Refining a minibinder against a bacterial DUF4142 domain-containing protein

The target, a bacterial DUF4142 domain-containing protein or one domain of it: MNRLALVAALLAVGCGGGKAARPDGASDQAPSWLSEGTGAIRGEGGRRLQGVGVASGVSDPKARRRQADGAAREQLQSAVDALARALAKAGESPQDGEAVRAIARKAAVQEGAIRDHWVTPDGDERALSVIEFDAFKRALQSVDGDERVRREMFSNLDRAFDQVAAASR

The starting minibinder, 76 residues long: GVEDLARLSPEELRERVEEDPEAHVEEARELYRAAEERGDAELRRAFLAYVAAYKEYLDDNDIDHDDDAVYRLAAQ

Predicted structure:
Amino acid sequence: MNRLALVAALLAVGCGGGKAARPDGASDQAPSWLSEGTGAIRGEGGRRLQGVGVASGVSDPKARRRQADGAAREQLQSAVDALARALAKAGESPQDGEAVRAIARKAAVQEGAIRDHWVTPDGDERALSVIEFDAFKRALQSVDGDERVRREMFSNLDRAFDQVAAASR
Amino acid sequence: GVEDLARLSPEELRERVEEDPEAHVEEARELYRAAEERGDAELRRAFLAYVAAYKEYLDDNDIDHDDDAVYRLAAQ
């Protein structure tokens, strides 16, 4: 009975989950990225940059998902820009800021991916776009850009990421 | 120009994609490059809208696609 009651409770939450009272990660089934939000994340799966996009008031499910995905990529861009600013500040040549930003954005295009979606019962959709830290670090070795700048970014990346992740609180 | 593309509605973008799906990847690339060069948020939003119109075209024609691959193809 206890184990069946647990299963029944989860199914009952699913059946009664039509309410969006806690869409931002308060429910037992809400994924953690909803409450983590856009930014540099140090989570159970490792370090990552992420962007969370929202689409509201769109009735067509495919259009809603496309809109949420676009918003997620825009949010991811914001997280990437914050990391690029930290990388530029960590470097020895602060005038390299534009080159650092351009390289970081190219790495983000290469490695960024839509990873998940979450739809409330009332039809608001959230999308998650992610760049894994190790993928971003590897991309710095290959994307187009000044090799000296890329090497400097690579050597500072751990520290810059940790600074951005700490500041996001 | 890119400014003219940025004024198109989602419906108009969808119609442009329908007329010549391969040629309109280059228009999306022009938007992407202009948005990056100018740091223009409006042009970046227009770029994302165009990518969405292209994905809608693929969905409407039951063409399987990797959403990330579509984005990467255009973001060049």

The site of interest is mostly helical and highly charged. It includes the target's basic R66, R73, R101 and R105, acidic D69, E74 and E111, and polar Q77 and Q110, along with small or nonpolar G70, V109, G112, A113 and I114.

All structures, and all judgments of whether an edit strengthens, weakens or preserves binding, are computed rather than measured. Each step edits the working design, meaning the best binder so far, and is compared with it. Residues belong to the binder unless labelled as the target's.

Step 1. V17->M + E36->D + D68->N edits helices 2, 3 and 5. The starting design cannot be placed reliably on the target, so its contacts are unknown. After these edits, predicted affinity is lower. The variant has no dependable placement to explain why, and it is dropped.

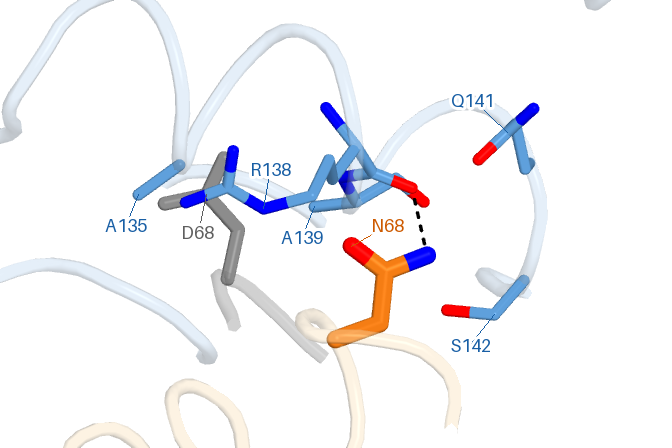
D68->N in overlay near target A135, R138, A139, Q141 and S142, with the old side chain gray, the new one orange and target residues blue. Each close-up shows one of several predicted models, with close polar atoms joined by dashes; the text follows the consensus of the predictions, so the two can differ.

Step 2. Y71->W enlarges an aromatic residue in helix 5 whose partners are unknown. The model flags it as probably looser than the working design. Its position on the target remains uncertain, and Y71 stays.

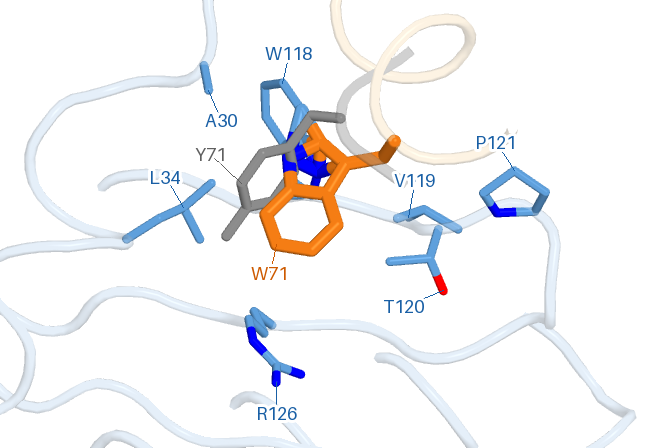
Y71->W in overlay, with target residues including W118, V119 and P121.

Step 3. E36->D + R44->A shortens an acid in helix 3 and removes a positive charge from helix 4, neither with known contacts. Following these edits, the complex shows impaired binding in the prediction. No trustworthy interface emerges, and the pair is discarded.

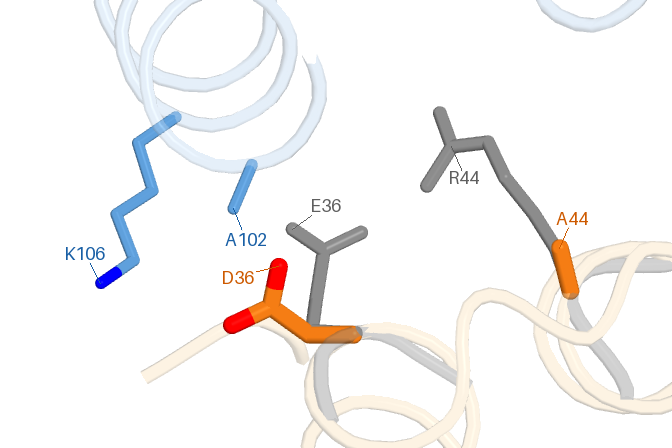
E36->D + R44->A in overlay, with target A102 and K106.

Step 4. D68->S exchanges a helix 5 acid, with no assigned partner, for a small neutral side chain. In computed binding, this variant is impaired. The structure is too uncertain to give a reason, and D68 stays.

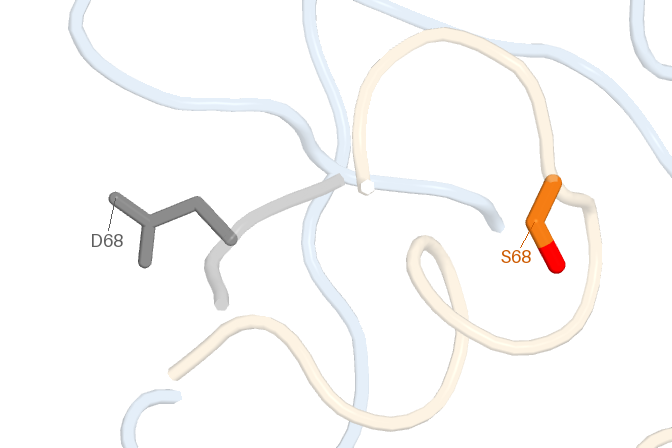
D68->S in overlay, with no target residue near enough to draw.

Step 5. R44->E + E56->M reverses one charge and removes another in helix 4, where contacts are undefined. The predicted outcome is a loss of binding. The binder still finds no clear placement, and neither edit is kept.

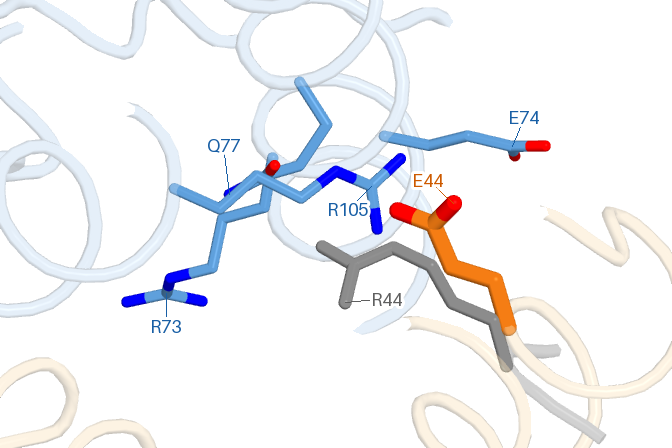
R44->E with target R73, E74, Q77 and R105.

Step 6. R45->F puts an aromatic ring in place of a helix 4 arginine with unknown partners. After this edit, modelled affinity is lower. There are no reliable contacts to interpret, so the starting sequence remains the working design.

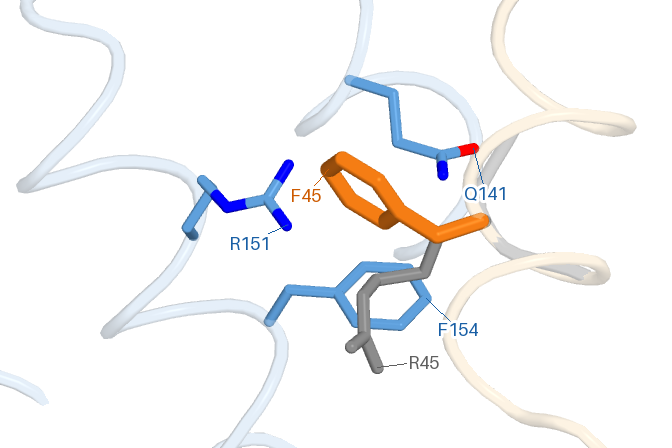
R45->F in overlay, with target Q141, R151 and F154.

Step 7. K55->E reverses the charge of another helix 4 residue without established contacts. The model flags it as probably much tighter than the working design. The binder now has a credible placement, with E55 resting against target R66 and forming a salt bridge to target R73. A lysine would plausibly be repelled by these arginines, whereas glutamate complements them. The edit is carried forward.

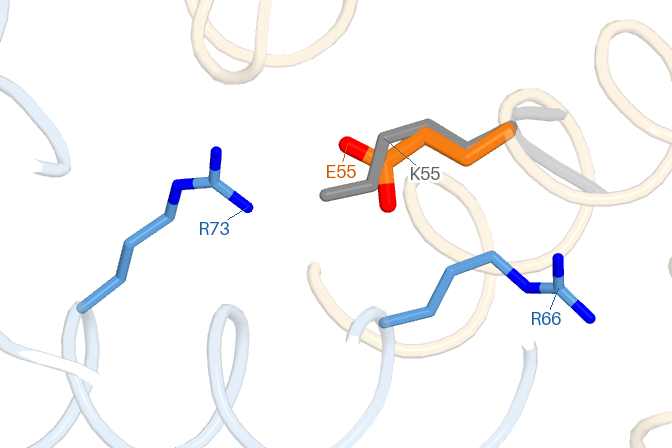
K55->E in overlay, with target R66 and R73.

Step 8. E36->D + D40->S + R45->T spans helix 3, a loop and helix 4. E36 lies against target R105, forms a salt bridge with it and makes a backbone hydrogen bond to target R101. D40 has no steady partner, and R45 touches target E74. Following these edits, the complex shows improved predicted binding. D36 forms salt bridges with both target R101 and R105, while S40 and T45 make no lasting contact. Elsewhere, L48 moves from target R73 to G70, R72 gains contact with target V109, and R44 and D59 leave target Q77 and K62, respectively. The shorter acid may suit the arginine pair better, though its effect is not isolated. All three edits are kept.

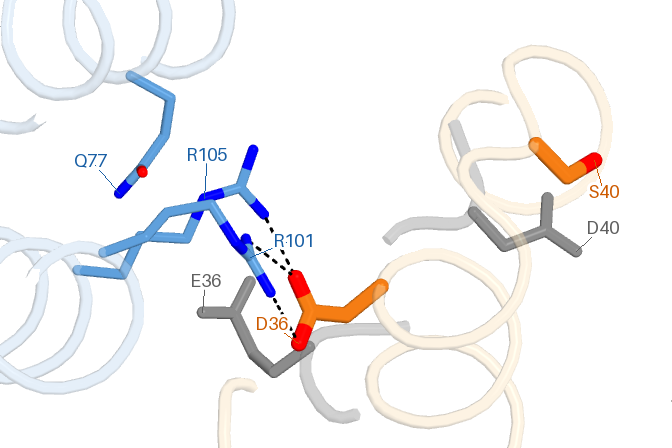
E36->D + D40->S with target Q77, R101 and R105.

Step 9. D68->V + R72->N edits helix 5. D68 forms a salt bridge with target R73, touches target A113 and hydrogen-bonds to the backbone of target I114. R72 hydrogen-bonds to the backbone of target V109, Q110 and G112 and leans on that valine. In predicted binding, the variant is severely impaired. It loses its defined placement, probably because valine cannot replace the acid's polar bonds and asparagine lacks arginine's reach. Both edits are rejected.

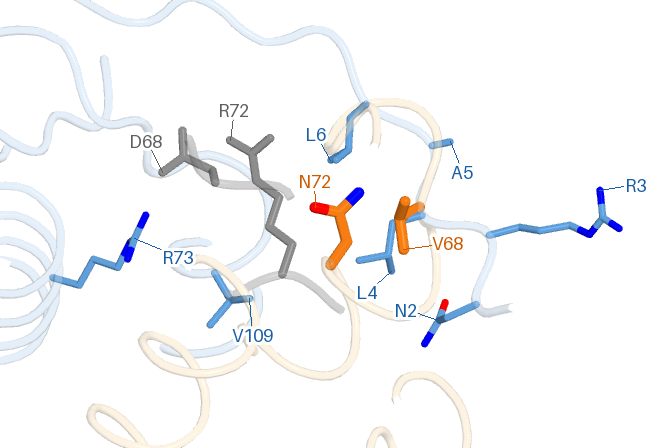
D68->V + R72->N in overlay, with target residues including R73 and V109.

Step 10. D64->M + R72->W changes a loop residue with no steady contact and the arginine that bonds to the target backbone. The computed outcome is a large loss of binding. The placement becomes unreliable. Tryptophan cannot reproduce arginine's fan of hydrogen bond donors, a likely cause, although M64 may contribute. Neither is kept.

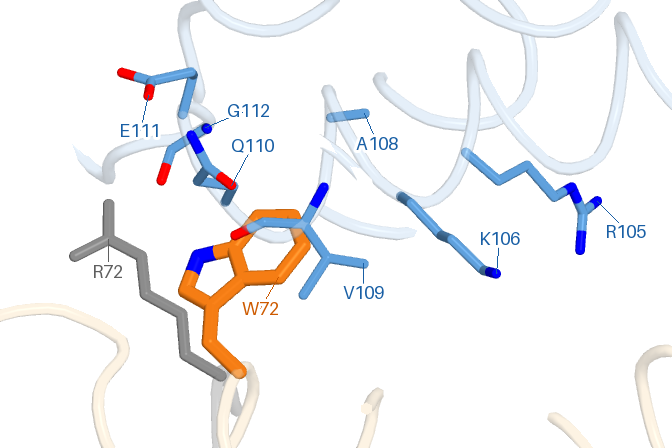
R72->W in overlay, with target residues including V109, Q110 and G112.

Step 11. E22->D + R44->D + A52->N edits helices 3 and 4. E22 grazes target N2, R44 touches target E74 near the like charge of target R105, and A52 brushes target R66. After these edits, predicted affinity is much lower. The binder shifts, D22 has no steady partner and N52 meets target R66. D44 forms salt bridges with target R101 and R105, while D36 loses its own to them. The new acid may simply displace a better arrangement, so fresh salt bridges need not mean a net gain. The set is dropped.

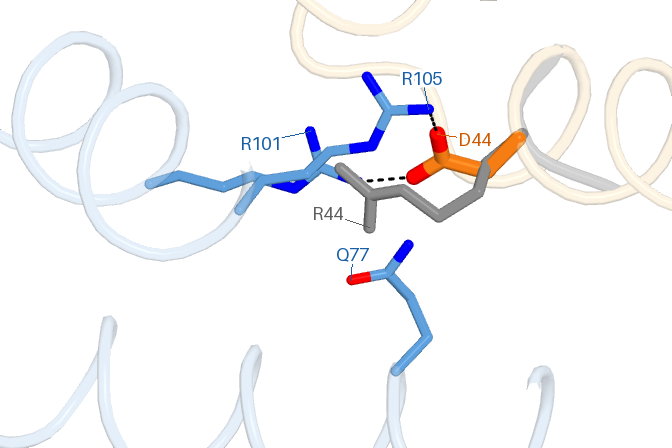
R44->D in overlay, with target Q77, R101 and R105.

Step 12. L48->D + E56->W edits helix 4, where L48 sits against target G70 and E74, and E56 against target R66. The model flags the pair as probably far tighter than the working design. D48 keeps the same neighbours despite sharing the charge of target E74, and W56 only skims target R66. As the binder shifts, R44 gains a hydrogen bond to target Q77 and A52 settles against target R66, while E55 loses its salt bridge. The edited residues' contacts do not explain the gain, which may come from the repositioning. Both edits are carried forward.

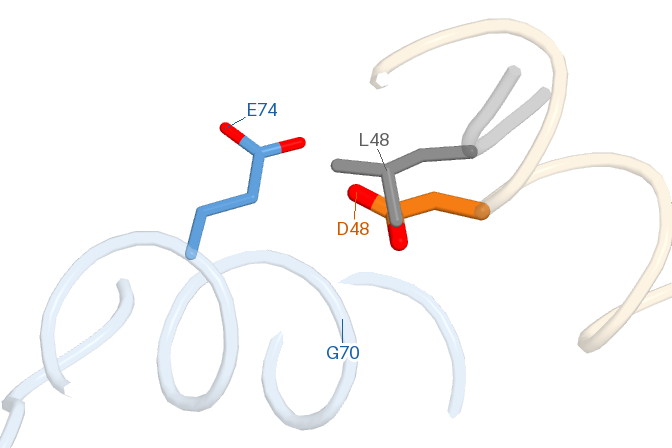
L48->D with target G70 and E74.

Step 13. D36->E + D48->Y + Y54->F alters the acid paired with target R101 and R105, the acid against target G70 and E74, and a helix 4 tyrosine without a steady partner. Following these edits, the modelled complex shows greatly impaired binding. E36 bridges only to target R105, Y48 keeps the same neighbours, and F54 touches target L6. The binder shifts, and R44 trades its bond to target Q77 for a salt bridge with target E74. Losing target R101 or adding bulk at position 48 could be responsible. None of the edits is kept.

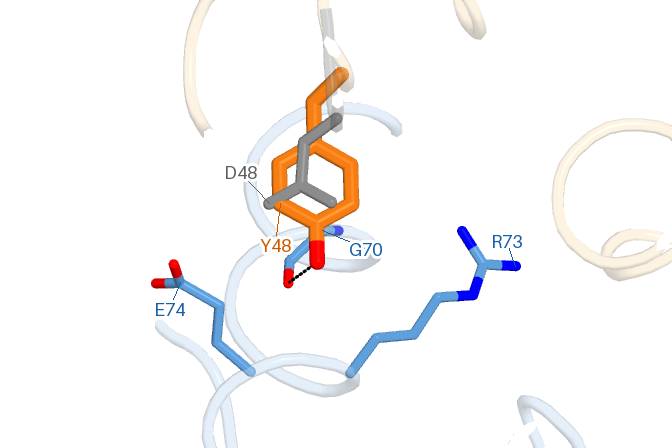
D48->Y with target G70, R73 and E74.

Step 14. N61->V replaces a helix 4 residue that makes no lasting target contact. In computed binding, the variant is severely impaired. It can no longer be placed reliably. Contacts do not explain this, though a branched valine may disturb the local backbone. N61 stays.

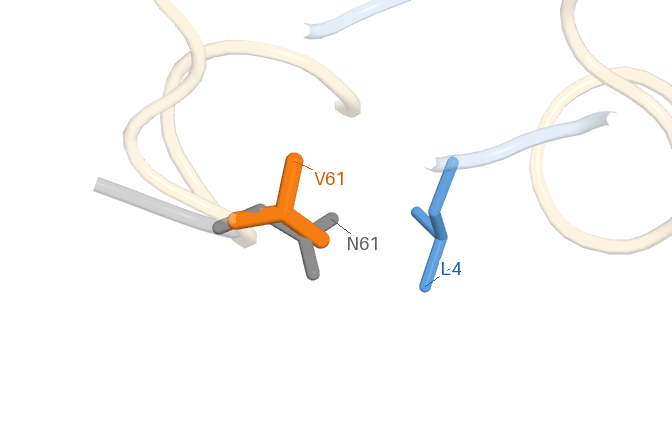
N61->V in overlay, with target L4.

Step 15. D48->N + L58->S + D68->H changes the acid beside target G70 and E74, a helix 4 leucine with no steady target partner, and the acid engaging target R73, A113 and I114. The predicted outcome is a large loss of binding. No dependable placement survives. Removing the D68 bonds is a plausible cause, but the other edits could also matter. All are discarded.

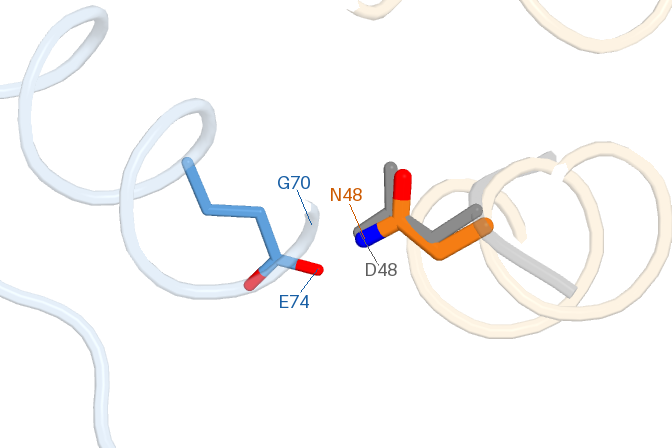
D48->N in overlay, with target G70 and E74.

Step 16. R44->L + W56->V replaces an arginine that touches target E74 and bonds to target Q77, and a tryptophan that grazes target R66. After these edits, expected affinity is lower. In a shifted complex, L44 still touches target E74, V56 rests on target R66, and E55 forms a salt bridge with that arginine. The lost hydrogen bond may outweigh these additions, although the edits are not tested separately. The working design stands.

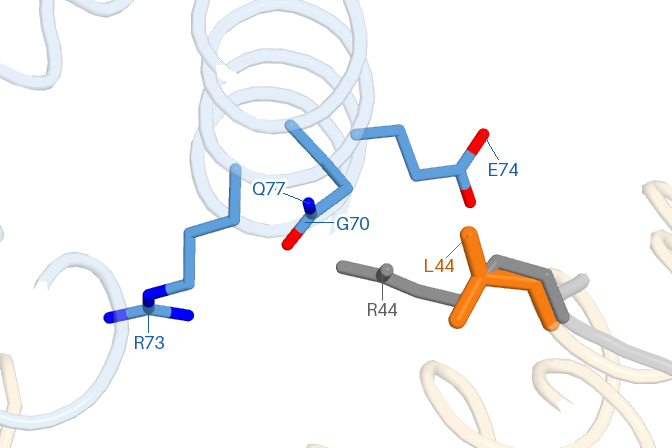
R44->L with target G70, R73, E74 and Q77.

Step 17. E55->W + W56->E + D68->L edits helices 4 and 5. E55 lightly touches target R66 and R73, W56 brushes target R66, and D68 engages target R73, A113 and I114. The model flags the variant as probably far looser than the working design. Its placement is uncertain. Leucine cannot make the polar bonds of D68, which may explain the loss, though the helix 4 edits could share in it. The set is rejected.

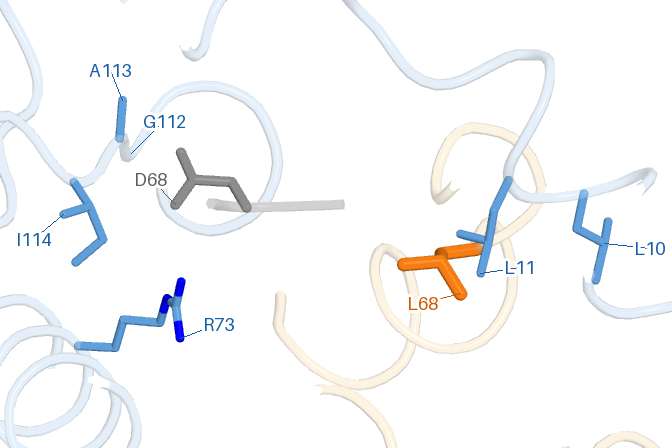
D68->L in overlay, with target residues including R73, A113 and I114.

The best design overall comes from step 12 and carries E36->D + D40->S + R45->T + L48->D + K55->E + E56->W. It has a confidently modelled interface and is predicted to bind far better than the start.

Its sequence: GVEDLARLSPEELRERVEEDPEAHVEEARELYRAADERGSAELRTAFDAYVAAYEWYLDDNDIDHDDDAVYRLAAQ

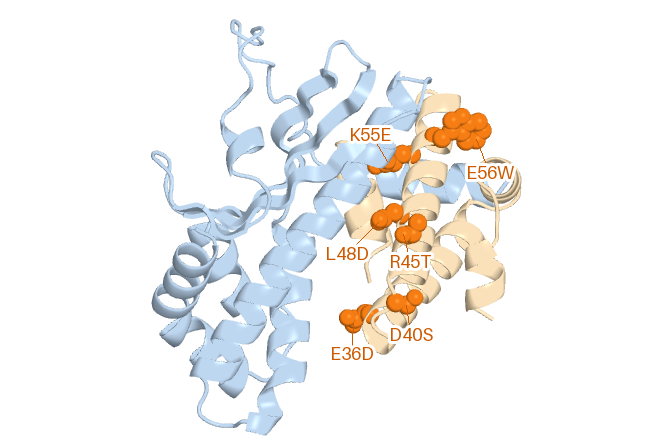
The whole final complex, with the target pale blue, the binder pale orange and side chains that differ from the start as orange spheres.

The predictions favor a binder that meets this target's arginines with acids: D36 for target R101 and R105, D59 for target R66, and D68 for target R73. Glutamate is strongly preferred to lysine at position 55, the only gain traced to a single edit, even though its contacts are faint in the final complex.

They also favor well-placed hydrogen bonds, from R72 to the backbone of target V109, Q110 and G112, from D68 to the backbone of target I114, and from R44 to target Q77. Y71 and A75 supply nonpolar contact with target V109, and the small A52 fits against target R66. D48 and W56 are favored as a pair, with their separate roles unresolved.

The predictions argue against replacing D68, R72 or R44, since every variant that does so fares worse, although most carry other edits too. They also disfavor valine at position 61 and, less certainly, bulk at position 48 or a second acid competing with D36 for the same target arginines.